Maturing an antibody Fv against a GTA-gp10 family protein, variant by variant

The target was a GTA-gp10 family protein from Pelagibacterium, and the binder was an antibody Fv with a heavy chain (HC) and a light chain (LC). Both the structures and the rankings here were computed, not measured, so every statement about binding is a prediction. Residues are numbered sequentially along each chain, not by an antibody scheme.

Target sequence: MAIPTKGEHTVTVGAGEFTLAFTLGACAAIEGQFEGRGLQSILADVQGDDPKVTTLLVIIWAGLKKHHSLTLDEVGDLVTMEEAPLWGEAIAKGLASGSSEARGEANPRKAAKAR

Starting design: VH: EVQLVESGGGLIQPGGSLRLSCVVSGFTVRRYIMSWIRQAPGKGLEWVSVILPNGKTRYADSVKGRFTISRDSSQNTLYLQMNSLRAEDTAVYYCARPSGQEAAWGQGTLVTVSS VL: DIQMTQSPSPLSASVGDRVTITCQASQDIYGNVNWYQQKPGKAPKLLIHDATSLQAGVPSRFSGSGSGTDFTFTISSLQPEDIATYYCQQDLLSPVTFGGGTKVEIK

Predicted structure:
């Protein structure tokens, strides 16, 4: 059993074990994929009963970058429509943890460059 | 301790087949993204294939239709079945967990395809 | 496919020199570049992921910078044990692709 690191959330989806980390860098990477939009506006696309799939995949991809080396299109292969609600729940838990860590991020240069 | 140990390389004639094995300790192969990467003698690195925890796979165009990545959870082993081998497949083959901070590579096994 | 063009290759320097290796992507990869060190007869070792993040145990003389299409790997003071070939690699899109490598030698 992995011990949760501050600002991280480990989830098991299917057979896979994944650790989501929503650092300032991850959040900047999400924003970089959606020019002109802030994180809260982007997250609104994946909340509720009809989440926007492409936005969900970008958020998962960004959350996995610290611990898992997946391309965007590999994340697309990983996530099924049936599993999307499980990923949505994991993202929400990871973001709640990550809000506290993002205020104390150790490397702000990486967050700026993730654009 | 994480270890990945490749085996099954050797000398084979063009058109032949080989199966490479990568025995893993320190983590469960099925839970992680696993890849094969190769390096022709004196040349750079080339990604070959990936298998995701859900069993989906991707292949480089140069090997598609000829190579098959698979795994055996009971033996904690990753495989690369290589069919219809060509001279240009000559390389050291590495298995890898390509995760960011948890990245791990084996030491490689040499495949030589020559008349 | 995203091509990674790496320079210089090869590179000779003296112990104590600052070494700079550059890598250019054929399209915007934001910060999705990794840097590997490979010593003769050994597997590649990941030194830096996501352009700037040092792996655990990697000496602080190694650093990475850049964004977009242009990335730089720096050894601030070259040591004899740093003789190796260095590769950049993008992991934004499949297939993952590597630069051609930079062999670093001591003068």
């Amino acid at each position: 059993m992995a011990i949760p690191t501050k600002g991280e959330h480990t989830v098991t989806v299917g057979a896979g074990e994944f650790t989501l980390a929503f650092t300032l860098g991850a959040c900047a990477a999400i924003e970089g994929q959606f020019e002109g939009r802030g994180l809260q506006s982007i997250l609104a696309d994946v909340q509720g009963d009809d989440p926007k799939v492409t936005t969900l995949l970008v958020i998962i991809w960004a959350g996995l970058k610290k611990h898992h080396s997946l391309t965007l299109d590999e994340v697309g292969d990983l996530v099924t429509m049936e599993e999307a609600p499980l990923w949505g729940e994991a993202i929400a838990k990871g973001l709640a943890s990550g809000s506290s860590e993002a205020r104390g991020e150790a490397n702000p240069r990486k967050a700026a460059k993730a654009r | 301790e994480v270890q990945l140990v490749e085996s099954g390389g050797g000398l084979i004639q063009p058109g032949g087949s080989l199966r490479l094995s990568c025995v893993v300790s320190g983590f469960t192969v099925r839970r992680y993204i696993m890849s094969w990467i190769r390096q022709a003698p004196g040349k750079g690195l080339e990604w070959v294939s990936v298998i995701l925890p859900n069993g989906k796979t991707r292949y480089a165009d140069s090997v598609k239709g000829r190579f098959t990545i698979s795994r055996d959870s009971s033996q904690n082993t990753l495989y690369l079945q290589m069919n219809s081998l060509r001279a240009e497949d000559t390389a050291v083959y590495y298995c890898a967990r390509p995760s960011g901070q948890e990245a791990a590579w084996g030491q490689g096994t040499l495949v030589t395809v020559s008349s | 496919d995203i091509q990674m063009t790496q320079s210089p290759s090869p590179l000779s320097a003296s112990v104590g020199d600052r070494v700079t290796i550059t890598c250019q992507a054929s399209q915007d990869i934001y910060g999705n570049v990794n840097w590997y060190q490979q010593k003769p007869g050994k597997a590649p070792k990941l030194l830096i992921h996501d352009a700037t993040s040092l792996q655990a145990g990697v000496p602080s003389r190694f650093s990475g910078s850049g964004s977009g299409t242009d990335f730089t790997f720096t050894i601030s003071s070259l040591q004899p044990e740093d003789i190796a070939t260095y590769y950049c690699q993008q992991d934004l899109l499949s297939p993952v692709t590597f630069g051609g490598g930079t062999k670093v030698e001591i003068k």

The modelled site on the target combined a greasy patch (Trp61, Leu70, Leu72, Leu78), an acidic helix stretch (Asp73, Glu74, Asp77), and a basic stretch (Lys65, Lys66, His67, His68). The starting HC laid CDR-H1 along target Ala15 and Glu17, with Ile33 against Leu70. In CDR-H2, Asn54 was hydrogen-bonded to the backbone of target Asp77 and Leu78, and Arg58 formed salt bridges with Asp73 and Asp77. On the LC, Asp50 paired with target Lys65, Leu92 sat against Trp61 and Leu72, and Ser94 bonded to the start of the acidic helix. This design was the first reference. Each variant was compared with the current reference and replaced it only if it ranked better.

1. The first variant was HC V50M / LC L92K. HC Val50, in CDR-H2, came near target Glu74 without firm contact. LC Leu92, in CDR-L3, packed against target Trp61 and Leu72 and paired backbone to backbone with Leu72. The variant ranked far worse in the prediction, and the reference was kept. No reliable binding arrangement was modelled, so there were no new contacts to read. Placing a charged lysine against the greasy Trp61 and Leu72 probably contributed, but the mutations were not tested apart.

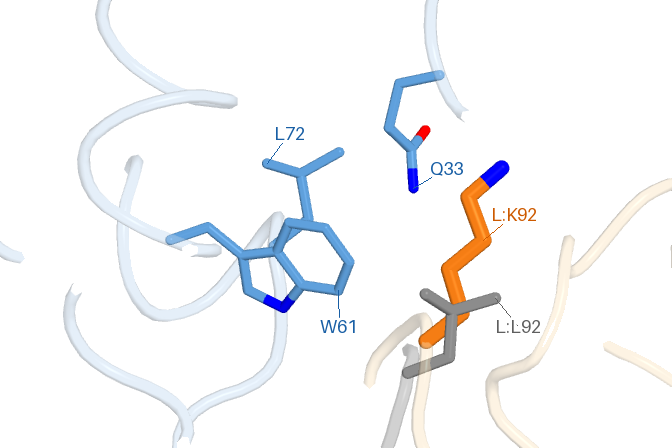
Close-up of LC L92K, with target Gln33, Trp61 and Leu72 drawn; the old side chain is gray, the new one orange and the target residues blue. Only one of the repeated predictions is pictured each time, with dashes for its possible hydrogen bonds; some don't hold up in repeat predictions, and the text doesn't count them.

2. HC I33T / L52G changed two greasy residues. Ile33 (CDR-H1) packed on target Leu70, and Leu52 (CDR-H2) on target Asp77 and Leu78. This variant came out behind in the prediction and was dropped. Thr33 hydrogen-bonded to the backbone of target Ser69, while Gly52 held no steady contact. The binder also shifted: HC Arg31 and Tyr32 moved into contact with target His68 and His67, but Asn54 lost its bond to the Leu78 backbone and Arg58 its packing on Asp73. Glycine has no side chain to fill the space left by leucine, which may explain part of the loss, though the two mutations cannot be separated.

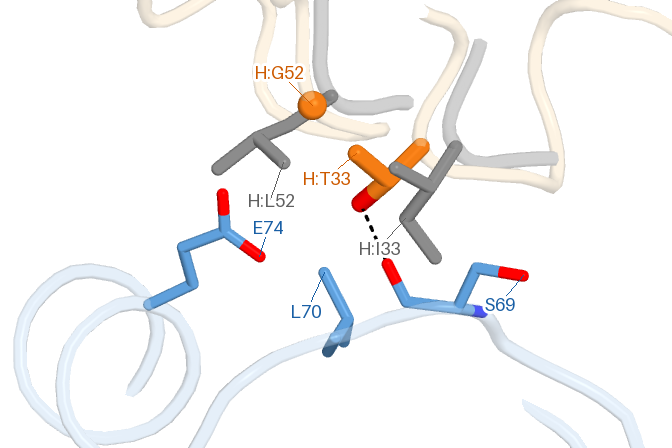
Close-up of HC I33T / L52G, with the old binder laid onto the new pose and target Ser69, Leu70 and Glu74 drawn.

3. HC R31S / LC Y30S shortened one side chain on each chain. HC Arg31 (CDR-H1) packed on target Glu17 and paired with it backbone to backbone; LC Tyr30 (CDR-L1) lay close to target Gly32 and Gln33 without firm contact. The variant was predicted to bind better and became the reference. HC Ser31 kept both contacts with Glu17 and added a side-chain hydrogen bond to the backbone of target Ala15. LC Ser30 stayed as loosely placed as the tyrosine had been. The contacts do not settle which mutation brought the gain.

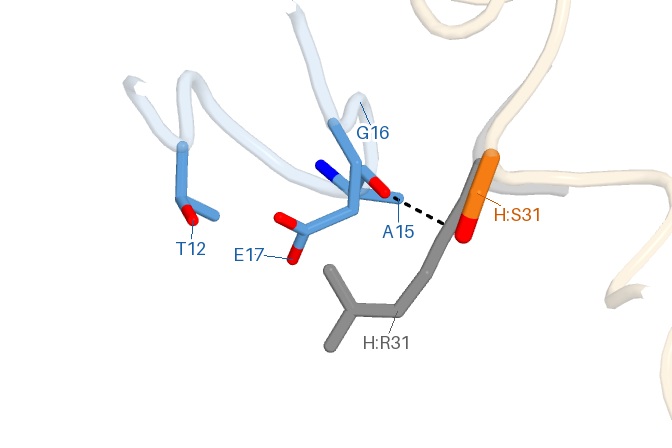
Close-up of HC R31S, with target Thr12, Ala15, Gly16 and Glu17 drawn.

4. HC S31K / LC L92Y returned to two positions already tried. HC Ser31 now held target Ala15 and Glu17 as just described, and LC Leu92 still packed on target Trp61 and Leu72. The pair was predicted to be tolerated, ranking level with the reference, so it was not carried forward. HC Lys31 kept only its packing on Glu17. LC Tyr92 stayed against Trp61, kept the backbone pairing with Leu72 and gained a hydrogen bond to target Gln33. An aromatic ring can plausibly keep a tryptophan covered where leucine did so before.

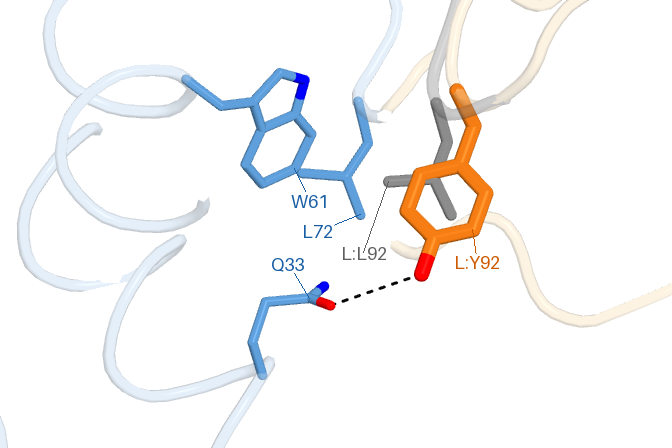
Close-up of LC L92Y, with target Gln33, Trp61 and Leu72 drawn.

5. HC L52F / R58Y altered two CDR-H2 residues. Leu52 packed on target Asp77 and Leu78; Arg58 formed salt bridges with target Asp73 and Asp77 and hydrogen-bonded to the Asp73 backbone. The combination was predicted to be highly damaging, and the reference stood. Phe52 turned to target Leu70 and Glu74, and Tyr58 kept only a hydrogen bond to Asp77. Farther off, HC Ser31 lost all its contacts with Ala15 and Glu17. The larger phenylalanine may have displaced the loop, but the lost positive charge at 58 could also have mattered, and this pair does not tell them apart.

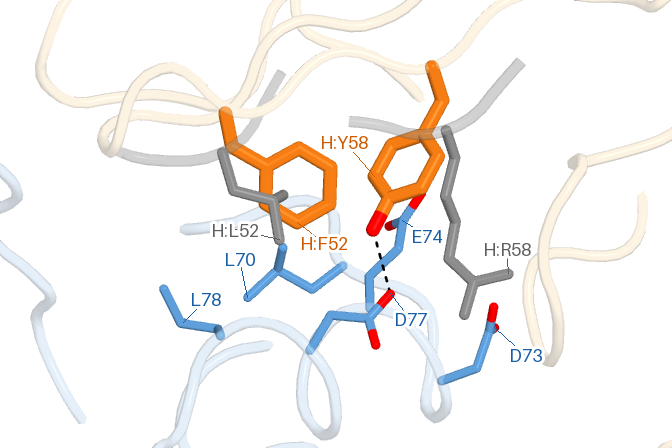
Close-up of HC L52F / R58Y, with target Leu70, Asp73, Glu74, Asp77 and Leu78 drawn.

6. HC N54L was a single mutation in CDR-H2. Asn54 packed on target Leu78 and hydrogen-bonded through its side chain to the backbone of Asp77 and Leu78. The variant ranked far worse in the prediction and was rejected. Leu54 still packed on Leu78, but both hydrogen bonds were gone, and HC Ser31 again lost its hold on Ala15 and Glu17. Leucine's side chain cannot hydrogen-bond, which is the likely reason that retained packing was not enough.

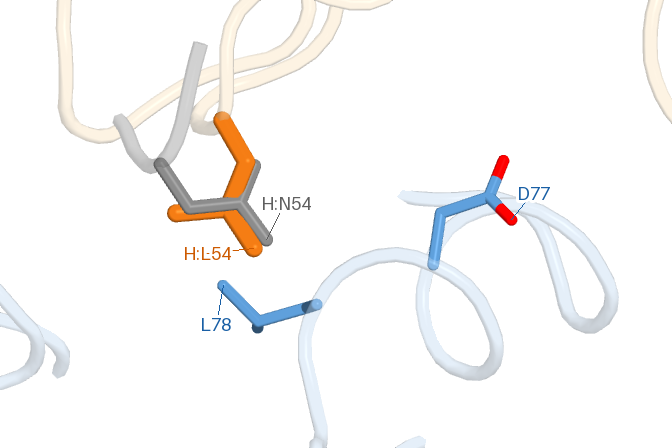
Close-up of HC N54L, with target Asp77 and Leu78 drawn.

7. HC I33A / S99K trimmed CDR-H1 and extended CDR-H3. Ile33 packed on target Leu70, while Ser99 lay near target His68 and Ser69 without firm contact. The variant came out ahead in the prediction and became the reference. Lys99 formed a salt bridge with target Glu74, hydrogen bonds with Ser69, and packing on Ser69, Leu70 and Thr71. Ala33 had only loose contacts. CDR-H1 changed partners: Ser31 gave up its bonds to Ala15 and Glu17 for a backbone hydrogen bond to His68, and Tyr32 engaged His67. With two mutations and a rearranged loop, the source of the gain stays open.

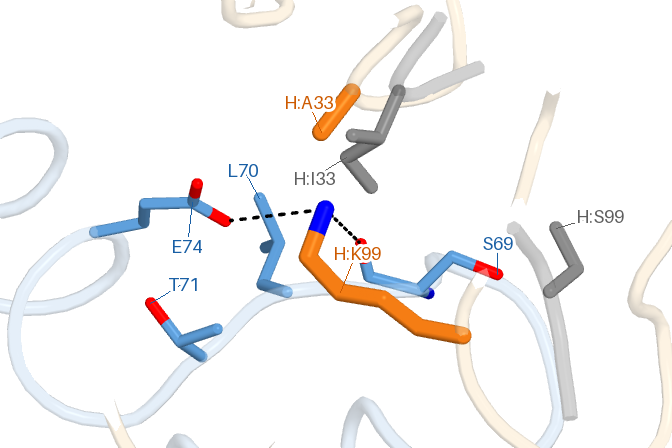
Close-up of HC S99K / I33A, with the old binder laid onto the new pose and target Ser69, Leu70, Thr71 and Glu74 drawn.

8. HC Y32H tested the CDR-H1 tyrosine, whose side chain hydrogen-bonded to the backbone of target His67 and packed on His67 and His68. The mutation made no clear difference in the prediction, so the reference was unchanged. His32 kept the hydrogen bond but not the packing. Both side chains are polar and can hydrogen-bond, which fits the tolerance seen.

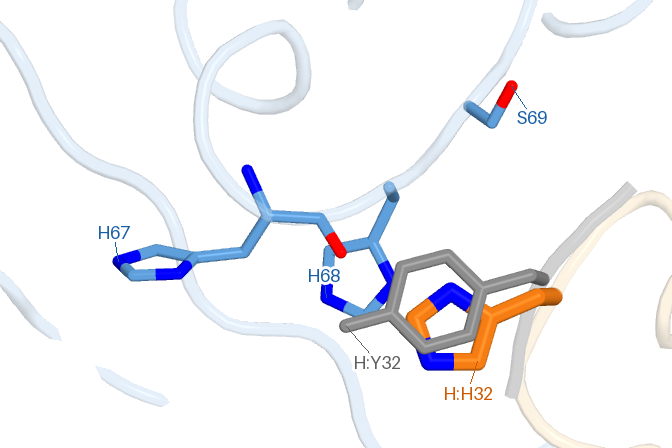
Close-up of HC Y32H, with target His67, His68 and Ser69 drawn.

9. HC Y32N replaced the same tyrosine, with the same starting contacts, by a smaller polar residue. Again the variant ranked level with the reference in the prediction and was not adopted. Asn32 lay near target His67, His68 and Ser69 but made no firm contact. The contacts of Tyr32 therefore seem to add little to the predicted ranking.

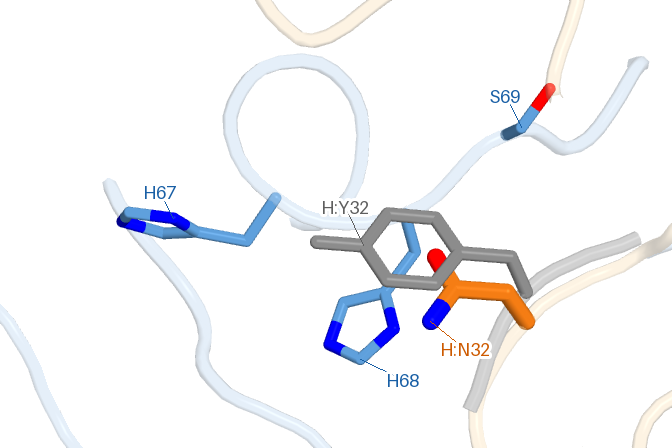
Close-up of HC Y32N, with target His67, His68 and Ser69 drawn.

10. LC L93R placed a positive charge in CDR-L3, where Leu93 packed on target Asp73. It was predicted to be tolerated, with no gain to carry forward. Arg93 formed the salt bridge with Asp73 that opposite charges allow, and LC Ser94 gained contacts with Thr71 and Asp73. On the HC, however, Tyr32 lost its hydrogen bond to His67, Pro53 its packing on Leu78, and Asn54 its packing on Ala15. These losses may have offset the new salt bridge.

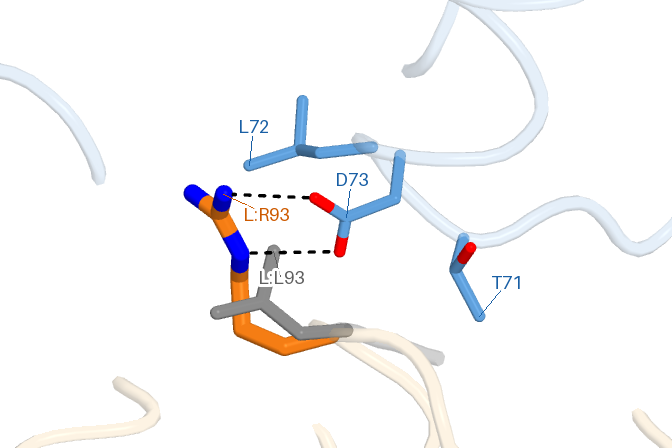
Close-up of LC L93R, with target Thr71, Leu72 and Asp73 drawn.

11. HC K99S / LC L93F took HC position 99 back to serine and put an aromatic ring in CDR-L3. Lys99 held target Glu74, Ser69, Leu70 and Thr71; LC Leu93 packed on target Asp73. The pair ranked about the same as the reference in the prediction, which stayed in place. Ser99 kept only a backbone hydrogen bond to Ser69, and Phe93 merely sat near Thr71, Leu72 and Asp73. Losing the lysine's salt bridge brought no visible penalty here, which weakens the case that it drove the earlier gain, although Phe93 could have compensated.

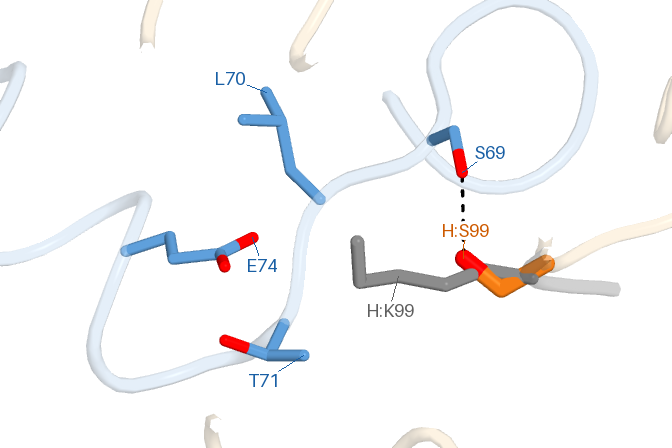
Close-up of HC K99S, with target Ser69, Leu70, Thr71 and Glu74 drawn.

12. LC D91Q / L93R changed two CDR-L3 neighbors. Asp91 lay close to target Thr71 without firm contact, and Leu93 packed on target Asp73. No change in predicted rank followed, and the reference was retained. Gln91 hydrogen-bonded to and packed on Ser69, while Arg93 formed a salt bridge with Asp73 and packed on Leu72. HC Leu52 also gained packing on Asp77 and Leu78, but HC Ser31 and Tyr32 let go of the histidines. The gains and losses may have balanced.

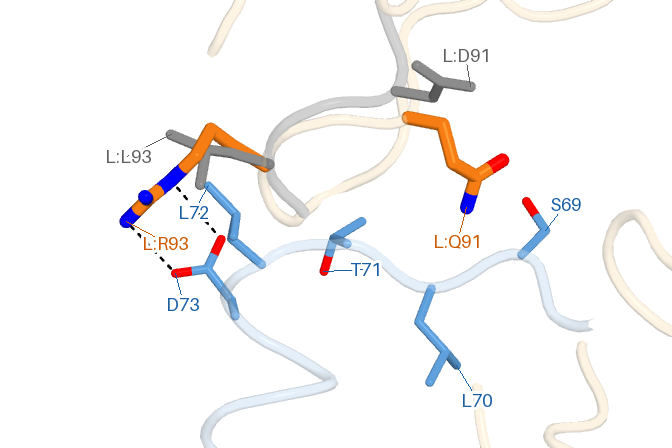
Close-up of LC L93R / D91Q, with target Ser69, Leu70, Thr71, Leu72 and Asp73 drawn.

13. HC R30V / S31T changed adjacent CDR-H1 residues. The Arg30 side chain hydrogen-bonded to the backbone of target Ala15, and Ser31 made a backbone hydrogen bond to target His68. The variant was predicted to be tolerated and was left behind. Val30 had no steady contact, and Thr31 only approached Glu17 and His68. HC Tyr32, Asn54 and Lys99 each lost a contact as well. The contact list alone would suggest a loss, and it does not explain why the rank held.

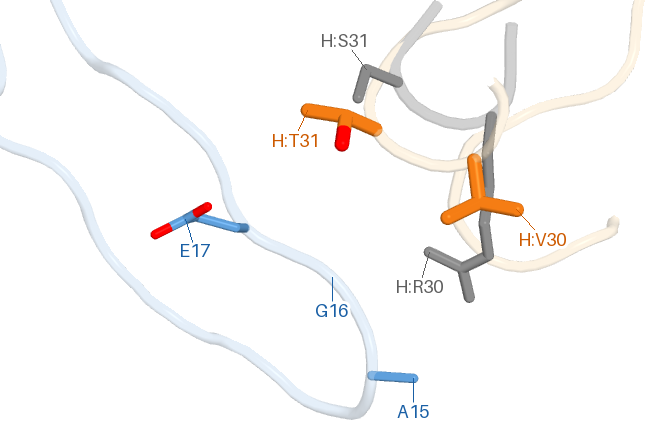
Close-up of HC S31T / R30V, with target Ala15, Gly16 and Glu17 drawn.

14. HC R58N isolated the CDR-H2 arginine, which formed salt bridges with target Asp73 and Asp77. Despite the lost charge, the variant ranked level in the prediction; the reference did not change. Asn58 had no steady contact, and HC Lys99 and LC Ser94 each lost a hydrogen bond. In this background the salt bridges appear dispensable, and the contacts do not show what made up for them.

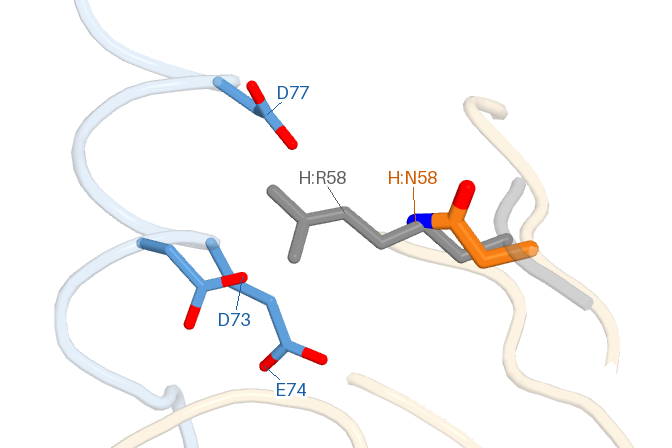
Close-up of HC R58N, with target Asp73, Glu74 and Asp77 drawn.

15. HC L52I / LC S94Y paired a subtle swap with a large one. HC Leu52 now packed on target Glu74. LC Ser94 made backbone hydrogen bonds to target Thr71 and Asp73 and packed on Glu74. The variant ranked far worse in the prediction and was discarded. No dependable arrangement was modelled, so the new contacts are unknown. Tyrosine is much larger than serine and may not fit this close contact, but isoleucine's share cannot be excluded.

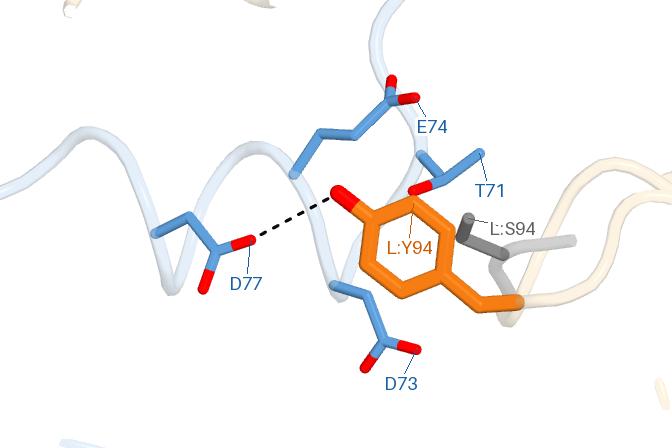
Close-up of LC S94Y, with target Thr71, Asp73, Glu74 and Asp77 drawn.

16. LC D50Y removed a negative charge from CDR-L2, where Asp50 formed a salt bridge with target Lys65. It was predicted to be tolerated, neither better nor worse, and was not kept. Tyr50 packed on target Ala29 instead. Nonpolar contact may have made up for the lost charge pairing.

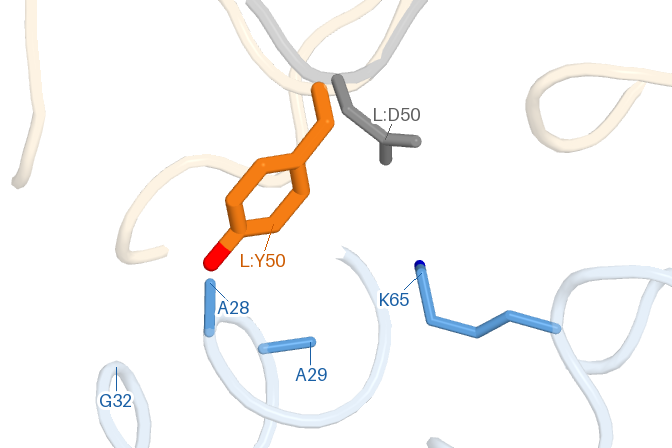
Close-up of LC D50Y, with target Ala28, Ala29, Gly32 and Lys65 drawn.

17. HC K99V replaced the CDR-H3 lysine, with its salt bridge to target Glu74 and its contacts with Ser69, Leu70 and Thr71, by a small greasy residue. The mutation was predicted to be advantageous, and the variant became the reference. Val99 kept the backbone hydrogen bond to Ser69 and packed on Ser69 and Leu70. HC Ala33 gained packing on Leu70 and a backbone pairing with His68. Since this was a single mutation, the predicted gain belongs to it; a nonpolar side chain probably suits Leu70 well.

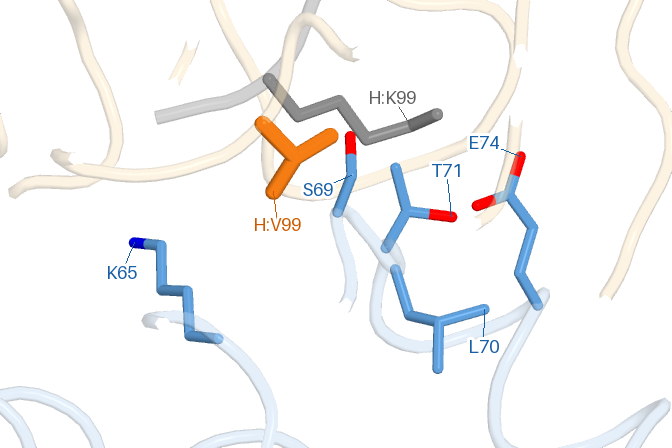
Close-up of HC K99V, with target Lys65, Ser69, Leu70, Thr71 and Glu74 drawn.

18. HC Y32R / LC S94G changed one residue on each chain. HC Tyr32 hydrogen-bonded to the backbone of target His67 and packed on His67 and His68. LC Ser94 made backbone hydrogen bonds to target Thr71 and Asp73, and also hydrogen-bonded to and packed on Glu74. The variant ranked about the same in the prediction, so the reference remained. Arg32 reproduced the tyrosine's contacts. Gly94 kept the backbone bonds but lost Glu74, and HC Ala33 lost its packing on Leu70. Glycine still has a backbone to bond with, which may be why the change was tolerated.

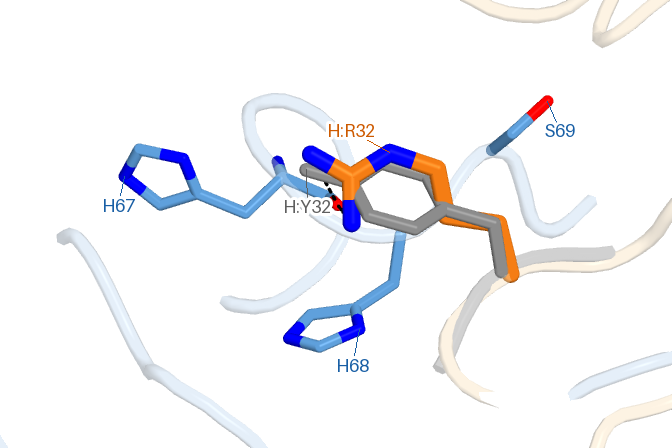
Close-up of HC Y32R, with target His67, His68 and Ser69 drawn.

The best design overall was the variant from trial 17. It differed from the start by HC R31S, I33A and S99V and LC Y30S, and it ranked far better than the start in the prediction.

Final design: VH: EVQLVESGGGLIQPGGSLRLSCVVSGFTVRSYAMSWIRQAPGKGLEWVSVILPNGKTRYADSVKGRFTISRDSSQNTLYLQMNSLRAEDTAVYYCARPVGQEAAWGQGTLVTVSS VL: DIQMTQSPSPLSASVGDRVTITCQASQDISGNVNWYQQKPGKAPKLLIHDATSLQAGVPSRFSGSGSGTDFTFTISSLQPEDIATYYCQQDLLSPVTFGGGTKVEIK

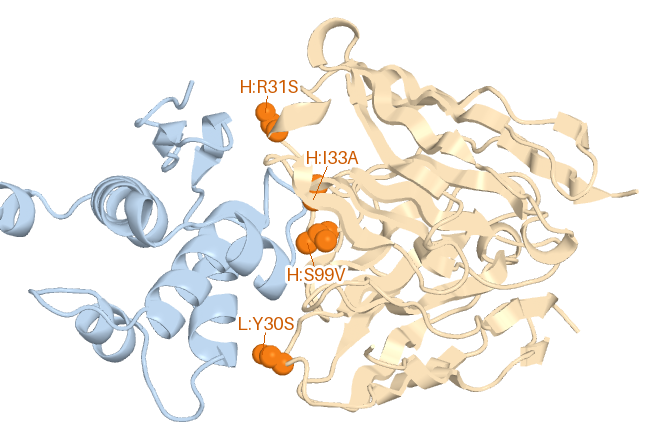
The whole final complex, with the target in pale blue, the binder in pale orange, and the side chains that differ from the start as orange spheres.

What this target wants from a binder

The predictions favored a small, nonpolar residue at HC 99, where valine against target Leu70 outranked lysine; serine, tested alongside another mutation, only matched lysine. They also favored keeping HC Asn54, whose side chain hydrogen-bonded to the target backbone at the acidic helix; leucine there was strongly disfavored. HC Leu52 looked worth keeping, since glycine, phenylalanine and isoleucine all appeared in losing variants, though always with a second mutation.

On the LC, position 92 seemed to need a greasy or aromatic side chain against target Trp61. Lysine there is best avoided, with the caution that it was tested in a pair. Position 94 seemed to want a small residue that leaves its backbone free to bond: glycine was tolerated, while tyrosine appeared in a badly ranked pair.

Other positions were more forgiving. HC 32 accepted histidine, asparagine and, in a pair, arginine. LC 93 accepted arginine, and LC 50 accepted tyrosine in place of its charge pairing with Lys65. HC Arg58 could become asparagine without predicted cost, so a visible salt bridge did not guarantee a better rank. Alanine at HC 33 and serine at HC 31 and LC 30 belonged to winning pairs, but their separate contributions remain unknown.